# Side-chain changes in an antibody Fv against a Flavobacterium DUF4844 protein

A loop phenylalanine marks the site studied here on the DUF4844 domain-containing protein from Flavobacterium. The site also takes in an acidic helix and a patch of aromatic residues, and the binder is an antibody Fv. None of these binders has been made or assayed; structures and binding effects alike are predictions.

Target sequence: MSKKEDLIIKLLELKSGCKFERNESLFYSGISDNALKMHLNKLLNNSIDDFIFKIKNGADKIEFQKLIEKGVNQFNSFNLDTEERERICLYYEEIMDIIKLESSDGILNKWMYGFDF

Starting design: VH: EVQLQESGPSLVKPSQTLSLTCSVTGDSITKQYWSWIRKFPGNKLEYMGYIMPKGDTFYHPSLKSRISITRDTSKNQHYLQLSSVTTEDTATYYCANFRGYYWGEGTLVTVSA VL: DIVLTQSPATLSVTPGDSVSLSCRASQSVGKELHWYQQKSHESPRLLIKYASTLLSGIPSRFSGSGSGTDFTLSINSVETEDFGMYFCQQRGTLPMTFGGGTKLEIK

Structure prediction before any mutation:
Amino acid sequence: MSKKEDLIIKLLELKSGCKFERNESLFYSGISDNALKMHLNKLLNNSIDDFIFKIKNGADKIEFQKLIEKGVNQFNSFNLDTEERERICLYYEEIMDIIKLESSDGILNKWMYGFDF
Amino acid sequence: EVQLQESGPSLVKPSQTLSLTCSVTGDSITKQYWSWIRKFPGNKLEYMGYIMPKGDTFYHPSLKSRISITRDTSKNQHYLQLSSVTTEDTATYYCANFRGYYWGEGTLVTVSA
Amino acid sequence: DIVLTQSPATLSVTPGDSVSLSCRASQSVGKELHWYQQKSHESPRLLIKYASTLLSGIPSRFSGSGSGTDFTLSINSVETEDFGMYFCQQRGTLPMTFGGGTKLEIK
Repeated sequence: MSKKEDLIIKLLELKSGCKFERNESLFYSGISDNALKMHLNKLLNNSIDDFIFKIKNGADKIEFQKLIEKGVNQFNSFNLDTEERERICLYYEEIMDIIKLESSDGILNKWMYGFDF
Repeated sequence: EVQLQESGPSLVKPSQTLSLTCSVTGDSITKQYWSWIRKFPGNKLEYMGYIMPKGDTFYHPSLKSRISITRDTSKNQHYLQLSSVTTEDTATYYCANFRGYYWGEGTLVTVSA
Repeated sequence: DIVLTQSPATLSVTPGDSVSLSCRASQSVGKELHWYQQKSHESPRLLIKYASTLLSGIPSRFSGSGSGTDFTLSINSVETEDFGMYFCQQRGTLPMTFGGGTKLEIK
């Protein structure tokens, strides 16, 4: 298996997983509104598909960071509290771990609280 | 069950660097954000900063020139360093998870000549 | 930095009394206001998140209300285990800040 195929397999596993569910080790309550949960799952899965596409077509650090920014901005219209915004950031940290991206260079922090540090 | 324990020296001289360790058991430190908070004499709490799973940090602006939060994922520990301390840095130091659901026991650090 | 002003600084009561603790923010924090209890020689314990949501395992005599700048923690029929310090915290704007605390003590 190529290195790209290995990354894509891991991203597909994340995509197929149940997201925004209760997670006791994170003390995350999960989203109780099924319609909202499904909608946020779809947005995150769209973002995962963007990463898969970029891996297949070759991408550098800056291109992956732009995908992170595009991805988190999908959630802006939902008026999410900081618990949900942190959970979303943790999913993008997981994506970064899969694709071997070492840092978002502040993109995740800026989005979570709305300013650069 | 996730548990946190602070460790380090209880006495530090002015102008030195305060160095503390937070040891985490029960889960990997790479799975969530981790915080340092301190409590001054007189019951005043200050949120010092946090570290993200991939190592990015936030620091309180008043501490930004003196503070460093780092990690060692192989030891499942994260660390606080505060340089150029003065007696005003005397406090009980806590590590906690980002959302504050669980905290270490706290460790009193006294800065004194 | 958002300043959180807690009042009163000390509240002396008899077990069975009902009390209200105030937290006022210098600018709006929406619902991003959280309440902690800290007893002597213990670490802080989160009681209420997002102004009014009681954490699992916290007694129902505790409740929170408010939004924007004015917040209240209420304890209906104080019990002896409730004495200690109470802190509010805002988490909506960095840096996160705490109030100065209210000491709840036995009369």

Binder residues carry the prefix H: (heavy chain) or L: (light chain), and target residues carry none. Numbering is sequential along each chain and follows no antibody scheme. Each mutant is made from and compared with the working design, the best so far.

## 1. L:Arg91 and L:Leu94

The first mutant changes L:arginine 91 to glutamine and L:leucine 94 to asparagine, both in CDR-L3. The arginine grazes Thr82 and Tyr113, while the leucine rests against Tyr113, Phe115 and Phe117. The predicted binding verdict is neutral, so the starting design stays. L:Gln91 gains a backbone hydrogen bond to Tyr113 and L:Asn94 loses Phe117, effects that may be small or may cancel.

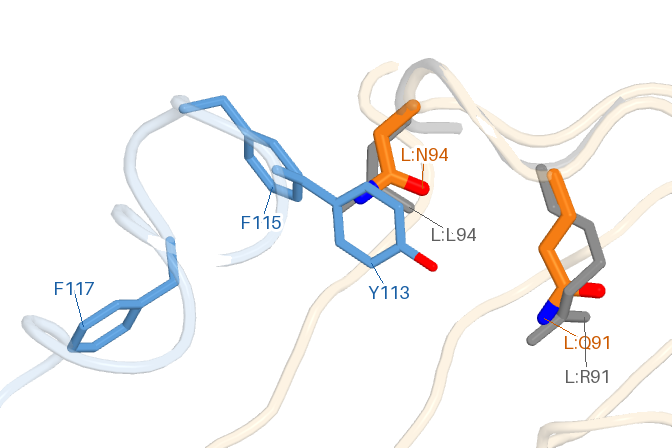
L:arginine 91 to glutamine and L:leucine 94 to asparagine, with old side chains gray, new ones orange, and the target's Tyr113, Phe115 and Phe117 blue. Each close-up shows one of several predicted models, with close polar atoms joined by dashes; the description keeps to bonds found in a majority of the models.

## 2. H:Gln32 and L:Arg91

Here H:glutamine 32 to arginine accompanies L:arginine 91 to leucine. The glutamine, in CDR-H1, hydrogen-bonds to the Ser25 backbone and touches Leu26. Versus the working design, this mutant is predicted to be an equally good binder and is set aside. H:Arg32 keeps both contacts, and the L:Leu91 backbone bonds to Tyr113. Elsewhere H:Arg99 gains a salt bridge to Glu83 while H:Asp27 releases Ser25, apparently without net benefit.

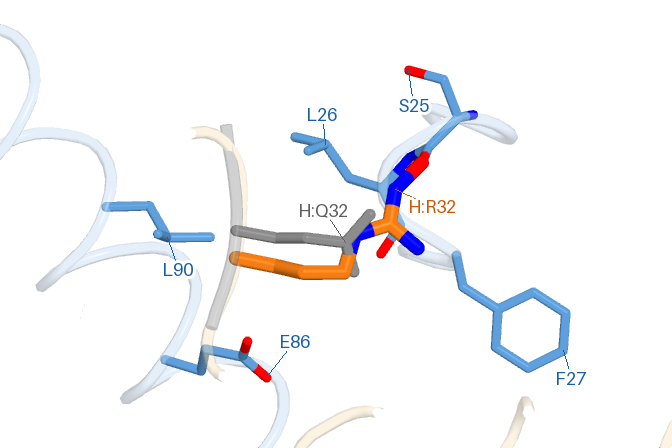
H:glutamine 32 to arginine, with Ser25, Leu26 and Phe27.

## 3. L:Gly92

The change is L:glycine 92 to glutamine, at a CDR-L3 position that only brushes Tyr113. It is predicted to preserve affinity and is not adopted. The glutamine engages Tyr113 no more than glycine does.

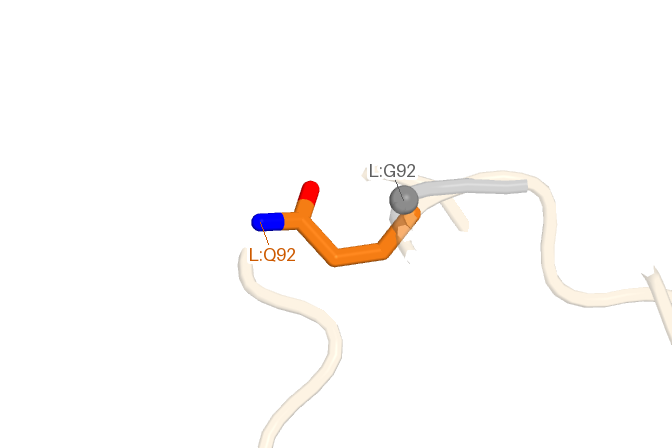
L:glycine 92 to glutamine, with no target residue near enough to draw.

## 4. H:Gln32

Changing H:glutamine 32 to threonine shortens the residue that meets Ser25 and Leu26. Modelled binding persists essentially unchanged, and glutamine stays. Threonine trades those contacts for a hydrogen bond to Glu86, and H:Asp27 loses Ser25, suggesting that the bonds to Ser25 are replaceable.

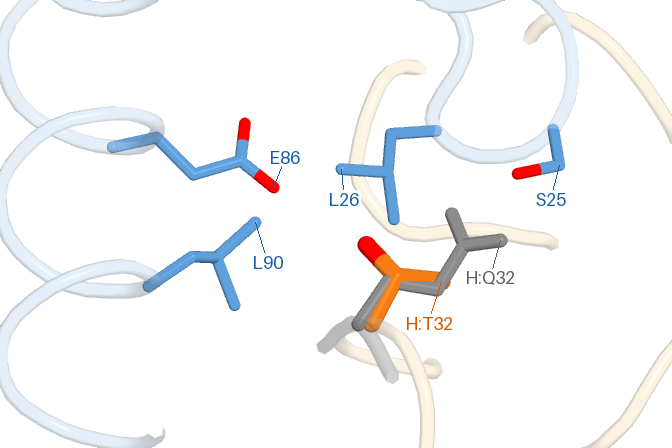
H:glutamine 32 to threonine, with Ser25, Leu26 and Glu86.

## 5. L:Gly92

This mutant changes L:glycine 92 to asparagine, again at the fringe of Tyr113. The complex is expected to bind about as tightly as the working design, which is retained. Like glutamine, the shorter amide finds no firm partner.

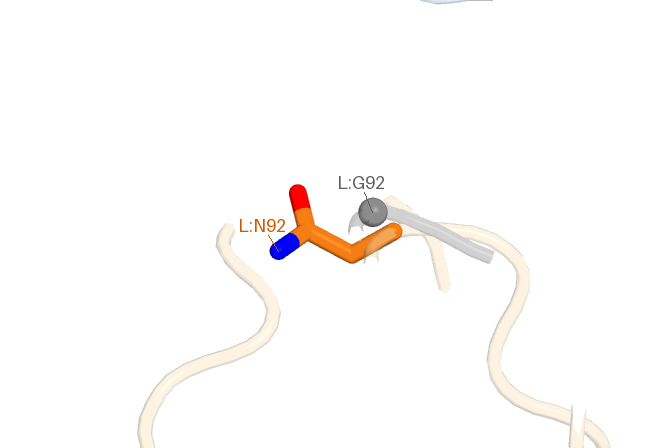
L:glycine 92 to asparagine, with no target residue within drawing range.

## 6. H:Arg99

In CDR-H3, H:arginine 99 to tyrosine replaces a residue that salt-bridges Glu86, lies against Glu83 and Glu86, and hydrogen-bonds to the Leu26 backbone. The computed verdict is unfavorable, so arginine stays. Tyrosine still touches both glutamates and hydrogen-bonds to Glu86, but the salt bridge and the Leu26 bond disappear. A neutral ring probably complements this acidic surface less well than a cation.

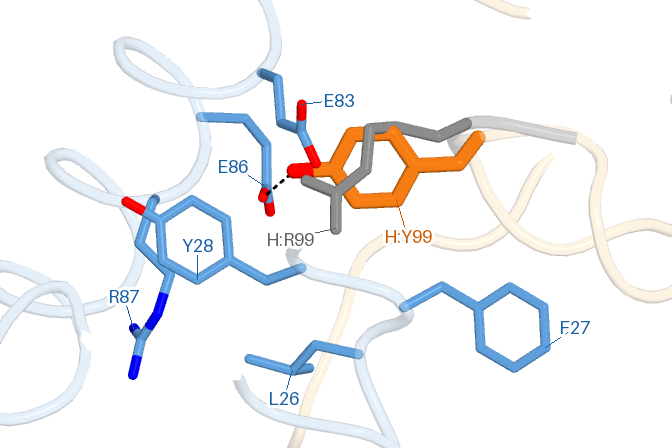
H:arginine 99 to tyrosine, with Leu26, Glu83 and Glu86.

## 7. L:Leu94

The change L:leucine 94 to methionine alters the contact with Tyr113, Phe115 and Phe117. The mutant is predicted to be about as good a binder as the working design and is not kept. Methionine loses Phe115 but holds the other rings, so this patch seems to tolerate different shapes.

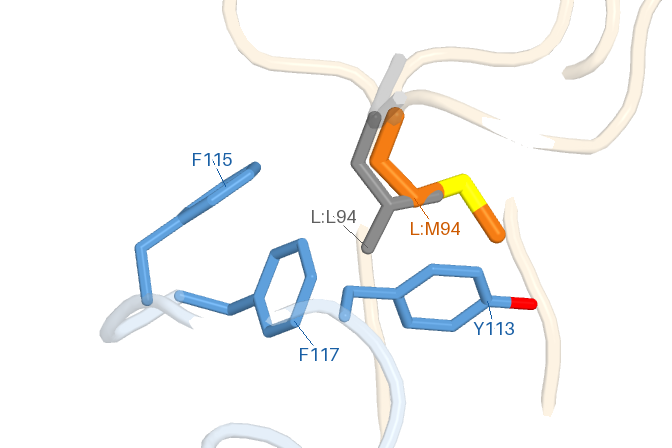
L:leucine 94 to methionine, with Tyr113, Phe115 and Phe117.

## 8. H:Tyr50 and L:Gly92

This mutant combines H:tyrosine 50 to arginine with L:glycine 92 to alanine. The CDR-H2 tyrosine leans on Asn109 and hydrogen-bonds to it, while the glycine skims Tyr113. The pair is predicted to reduce affinity and is dropped. Arginine keeps the hydrogen bond but lies against Met112 instead, and alanine makes no lasting contact. Losing the ring is a plausible cause, given the earlier tolerance at L:92, but neither change is isolated.

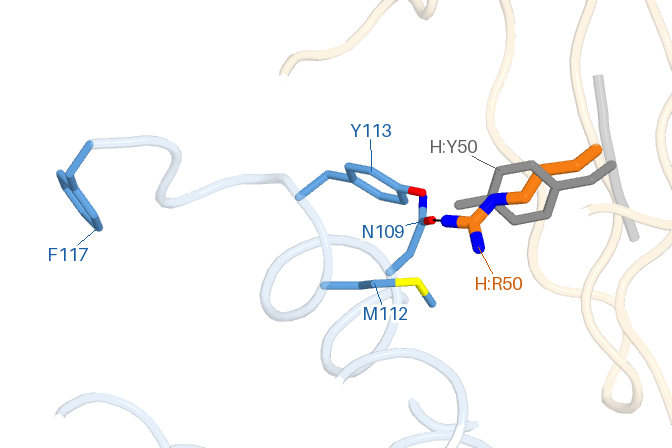
H:tyrosine 50 to arginine, with Asn109, Met112 and Tyr113.

## 9. L:Tyr50 and L:Arg91

The changes are L:tyrosine 50 to lysine and L:arginine 91 to methionine. The CDR-L2 tyrosine covers Asp81 and Glu83 and hydrogen-bonds to Thr82 and the Glu83 backbone; the arginine hardly reaches the target. Predicted binding improves, and this mutant becomes the working design.

L:Lys50 forms salt bridges with Asp81 and Glu83, the L:Met91 backbone bonds to Tyr113, and H:Arg99 now engages Thr82. Pairing a cation with neighbouring carboxylates is a likely source of the gain, since the Tyr113 bond also appears in the neutral mutants 1 and 2. A contribution from methionine cannot be excluded, however.

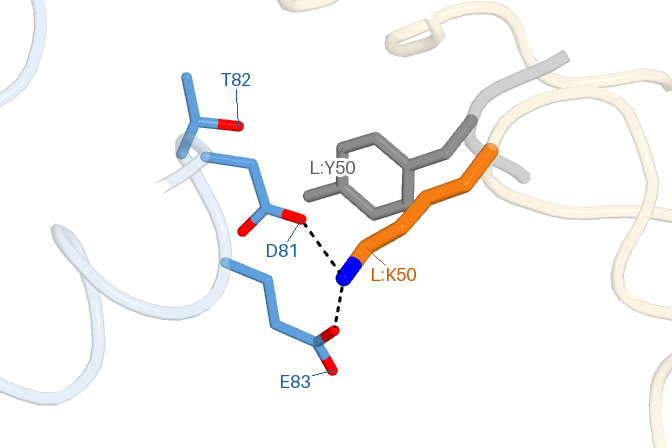
L:tyrosine 50 to lysine, with Asp81, Thr82 and Glu83.

## 10. H:Tyr101 and L:Lys50

Here H:tyrosine 101 to leucine alters a CDR-H3 contact with Phe27, and L:lysine 50 to asparagine replaces the partner of Asp81 and Glu83. The modelled complex binds less tightly than the working design, which stands. Asparagine offers only a hydrogen bond to Glu83. H:Leu101 still meets Phe27, but H:Tyr102 no longer does. Either the lost salt bridges or the disturbed packing could be responsible.

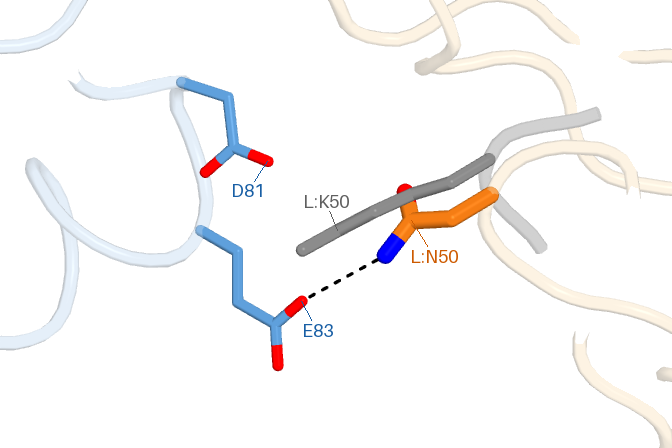
L:lysine 50 to asparagine, with Asp81 and Glu83.

## 11. H:Asp56

Changing H:aspartate 56 to glutamate lengthens a CDR-H2 residue that hydrogen-bonds to Ser103. The predicted verdict is neutral, and aspartate remains. Glutamate adds bonds to Ser104 and to the backbone from Ser104 to Gly106. Such bonds may do little more than replace those made with water.

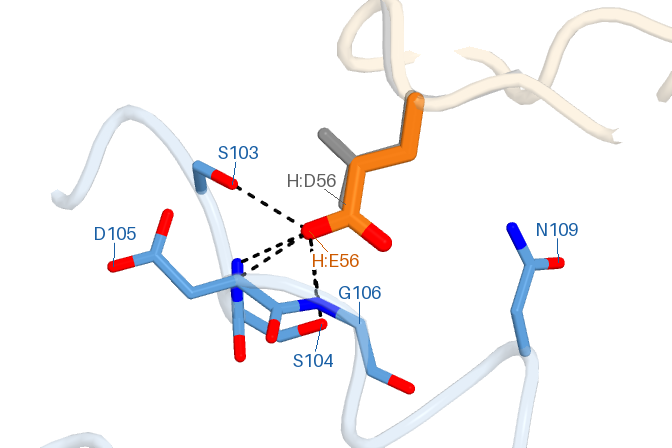
H:aspartate 56 to glutamate, with Ser103, Ser104, Asp105 and Gly106.

## 12. L:Lys50

The change L:lysine 50 to arginine swaps the cation that bridges Asp81 and Glu83 and lies along the latter. Versus the working design, this mutant is predicted to be the weaker binder, so lysine stays. Both salt bridges survive, but the packing against Glu83 does not. Charge alone appears insufficient, and the broad guanidinium group may fit less well.

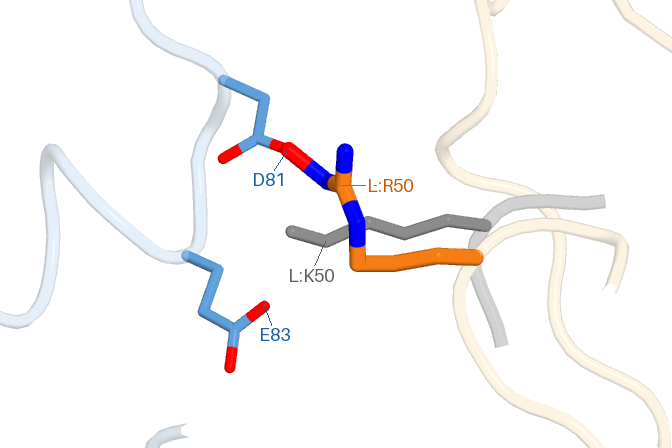
L:lysine 50 to arginine, with Asp81 and Glu83.

## 13. H:Tyr102

In CDR-H3, H:tyrosine 102 to leucine replaces a ring that sits against Phe27. The change is predicted to enhance affinity and enters the working design. Leucine touches the same residue, so the contacts do not explain the gain; a smaller aliphatic group may simply settle better there.

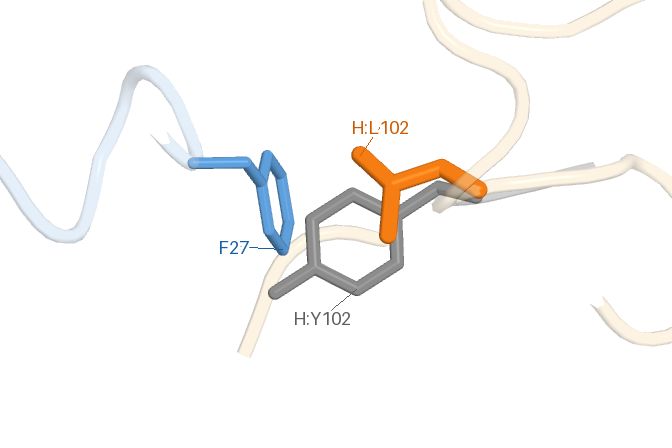
H:tyrosine 102 to leucine, with Phe27.

## 14. H:Leu102

Changing H:leucine 102 to phenylalanine makes this partner of Phe27 aromatic again. Computed binding deteriorates, and leucine is retained. Phenylalanine also touches Phe27. Because both rings fare worse than leucine, their size or shape is a likelier drawback than the tyrosine hydroxyl.

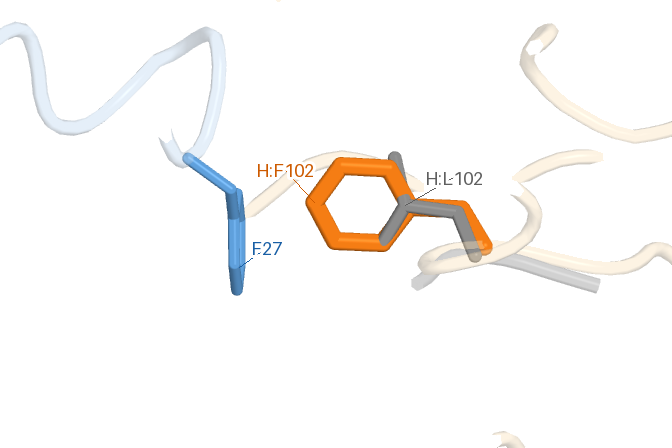
H:leucine 102 to phenylalanine, with Phe27.

## 15. H:Asp56

The change H:aspartate 56 to glutamate recurs at the Ser103 contact, now with H:Leu102 present. The complex is expected to bind about as tightly as the working design, which keeps aspartate. This time glutamate bonds to Ser104 and the Gly106 backbone, and the shifting partners suggest a loosely held contact.

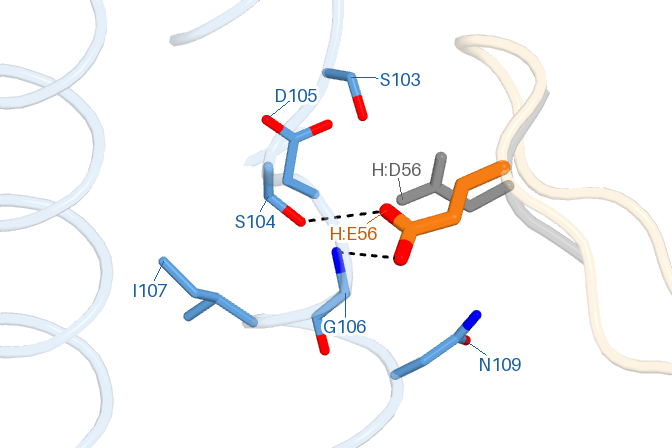
H:aspartate 56 to glutamate, with Ser103, Ser104 and Gly106.

## 16. H:Pro53

In CDR-H2, H:proline 53 to alanine replaces a ring that rests on Leu90 and Glu93. The predicted verdict is favorable, and alanine is carried forward. That packing gives way to a backbone hydrogen bond with Glu93. H:Tyr33 also gains packing and a hydrogen bond with Glu93, and H:Lys54 settles against Asp97. Unlike proline, alanine has a backbone NH to donate, which probably helps the loop accommodate the carboxylate.

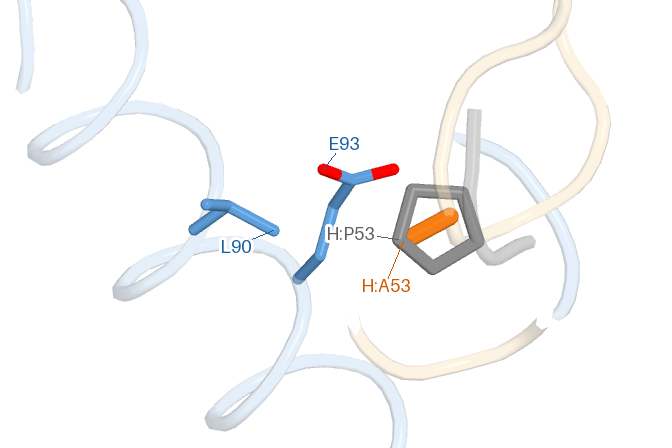
H:proline 53 to alanine, with Leu90 and Glu93.

## 17. H:Arg99

This mutant changes H:arginine 99 to glutamine. The arginine now hydrogen-bonds to Thr82, lies against Thr82 and Glu83, and salt-bridges Glu86. Versus the working design, the mutant is the weaker binder in the prediction and is discarded. Glutamine reduces the Glu86 bridge to a hydrogen bond, while L:Lys49 loses Ser29 and Glu83, and H:Ala53 loses Glu93. As with tyrosine, the missing positive charge is the likely cause.

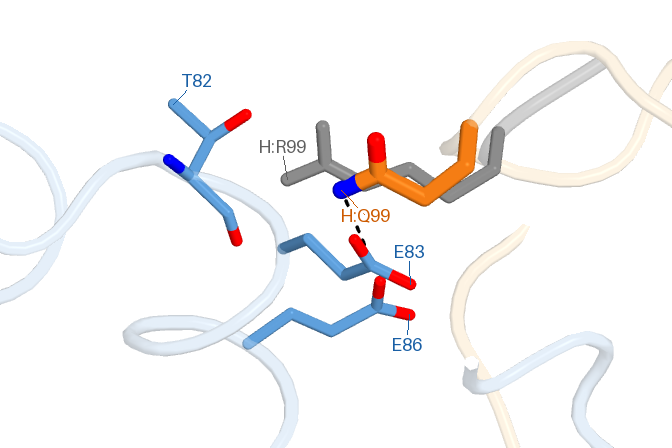
H:arginine 99 to glutamine, with Thr82, Glu83 and Glu86.

## What the predictions favor

The best design is mutant 16, which differs from the start by L:Lys50, L:Met91, H:Leu102 and H:Ala53. It is predicted to bind far better than the starting design, and its interface is modelled with confidence.

Final design: VH: EVQLQESGPSLVKPSQTLSLTCSVTGDSITKQYWSWIRKFPGNKLEYMGYIMAKGDTFYHPSLKSRISITRDTSKNQHYLQLSSVTTEDTATYYCANFRGYLWGEGTLVTVSA VL: DIVLTQSPATLSVTPGDSVSLSCRASQSVGKELHWYQQKSHESPRLLIKKASTLLSGIPSRFSGSGSGTDFTLSINSVETEDFGMYFCQQMGTLPMTFGGGTKLEIK

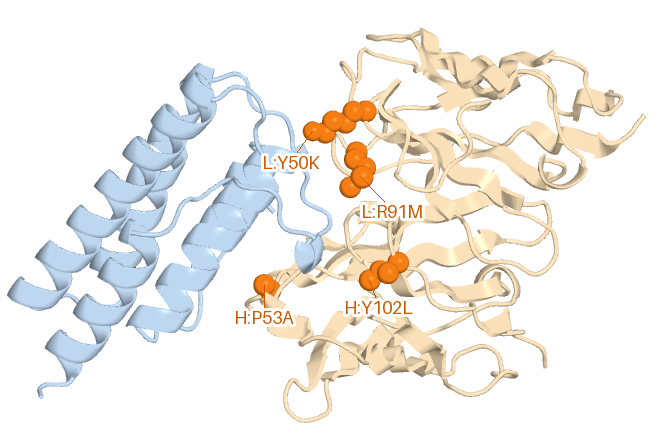
The final complex, with the target pale blue, the binder pale orange, and side chains that differ from the start as orange spheres.

The predictions favor cations facing Asp81, Glu83 and Glu86: arginine at H:99 and specifically lysine at L:50, alongside L:Lys49. At Phe27 they favor leucine at H:102, next to H:Tyr101. At Glu93 they favor alanine at H:53, small and with a free backbone NH, while H:Tyr33 shares that glutamate and H:Lys54 pairs with Asp97. H:Tyr50 covers Asn109 and Met112, and hydrophobic residues, including H:Phe98 and L:Leu94, meet Tyr113, although their separate contributions are not established.

The same predictions argue against a neutral residue at H:99, arginine at L:50, an aromatic ring at H:102 and proline at H:53. Arginine at H:50, asparagine at L:50 and leucine at H:101 are suspect only as members of unfavorable pairs. The changes tried at H:32, H:56, L:92 and L:94 bring no predicted gain, even where they add hydrogen bonds.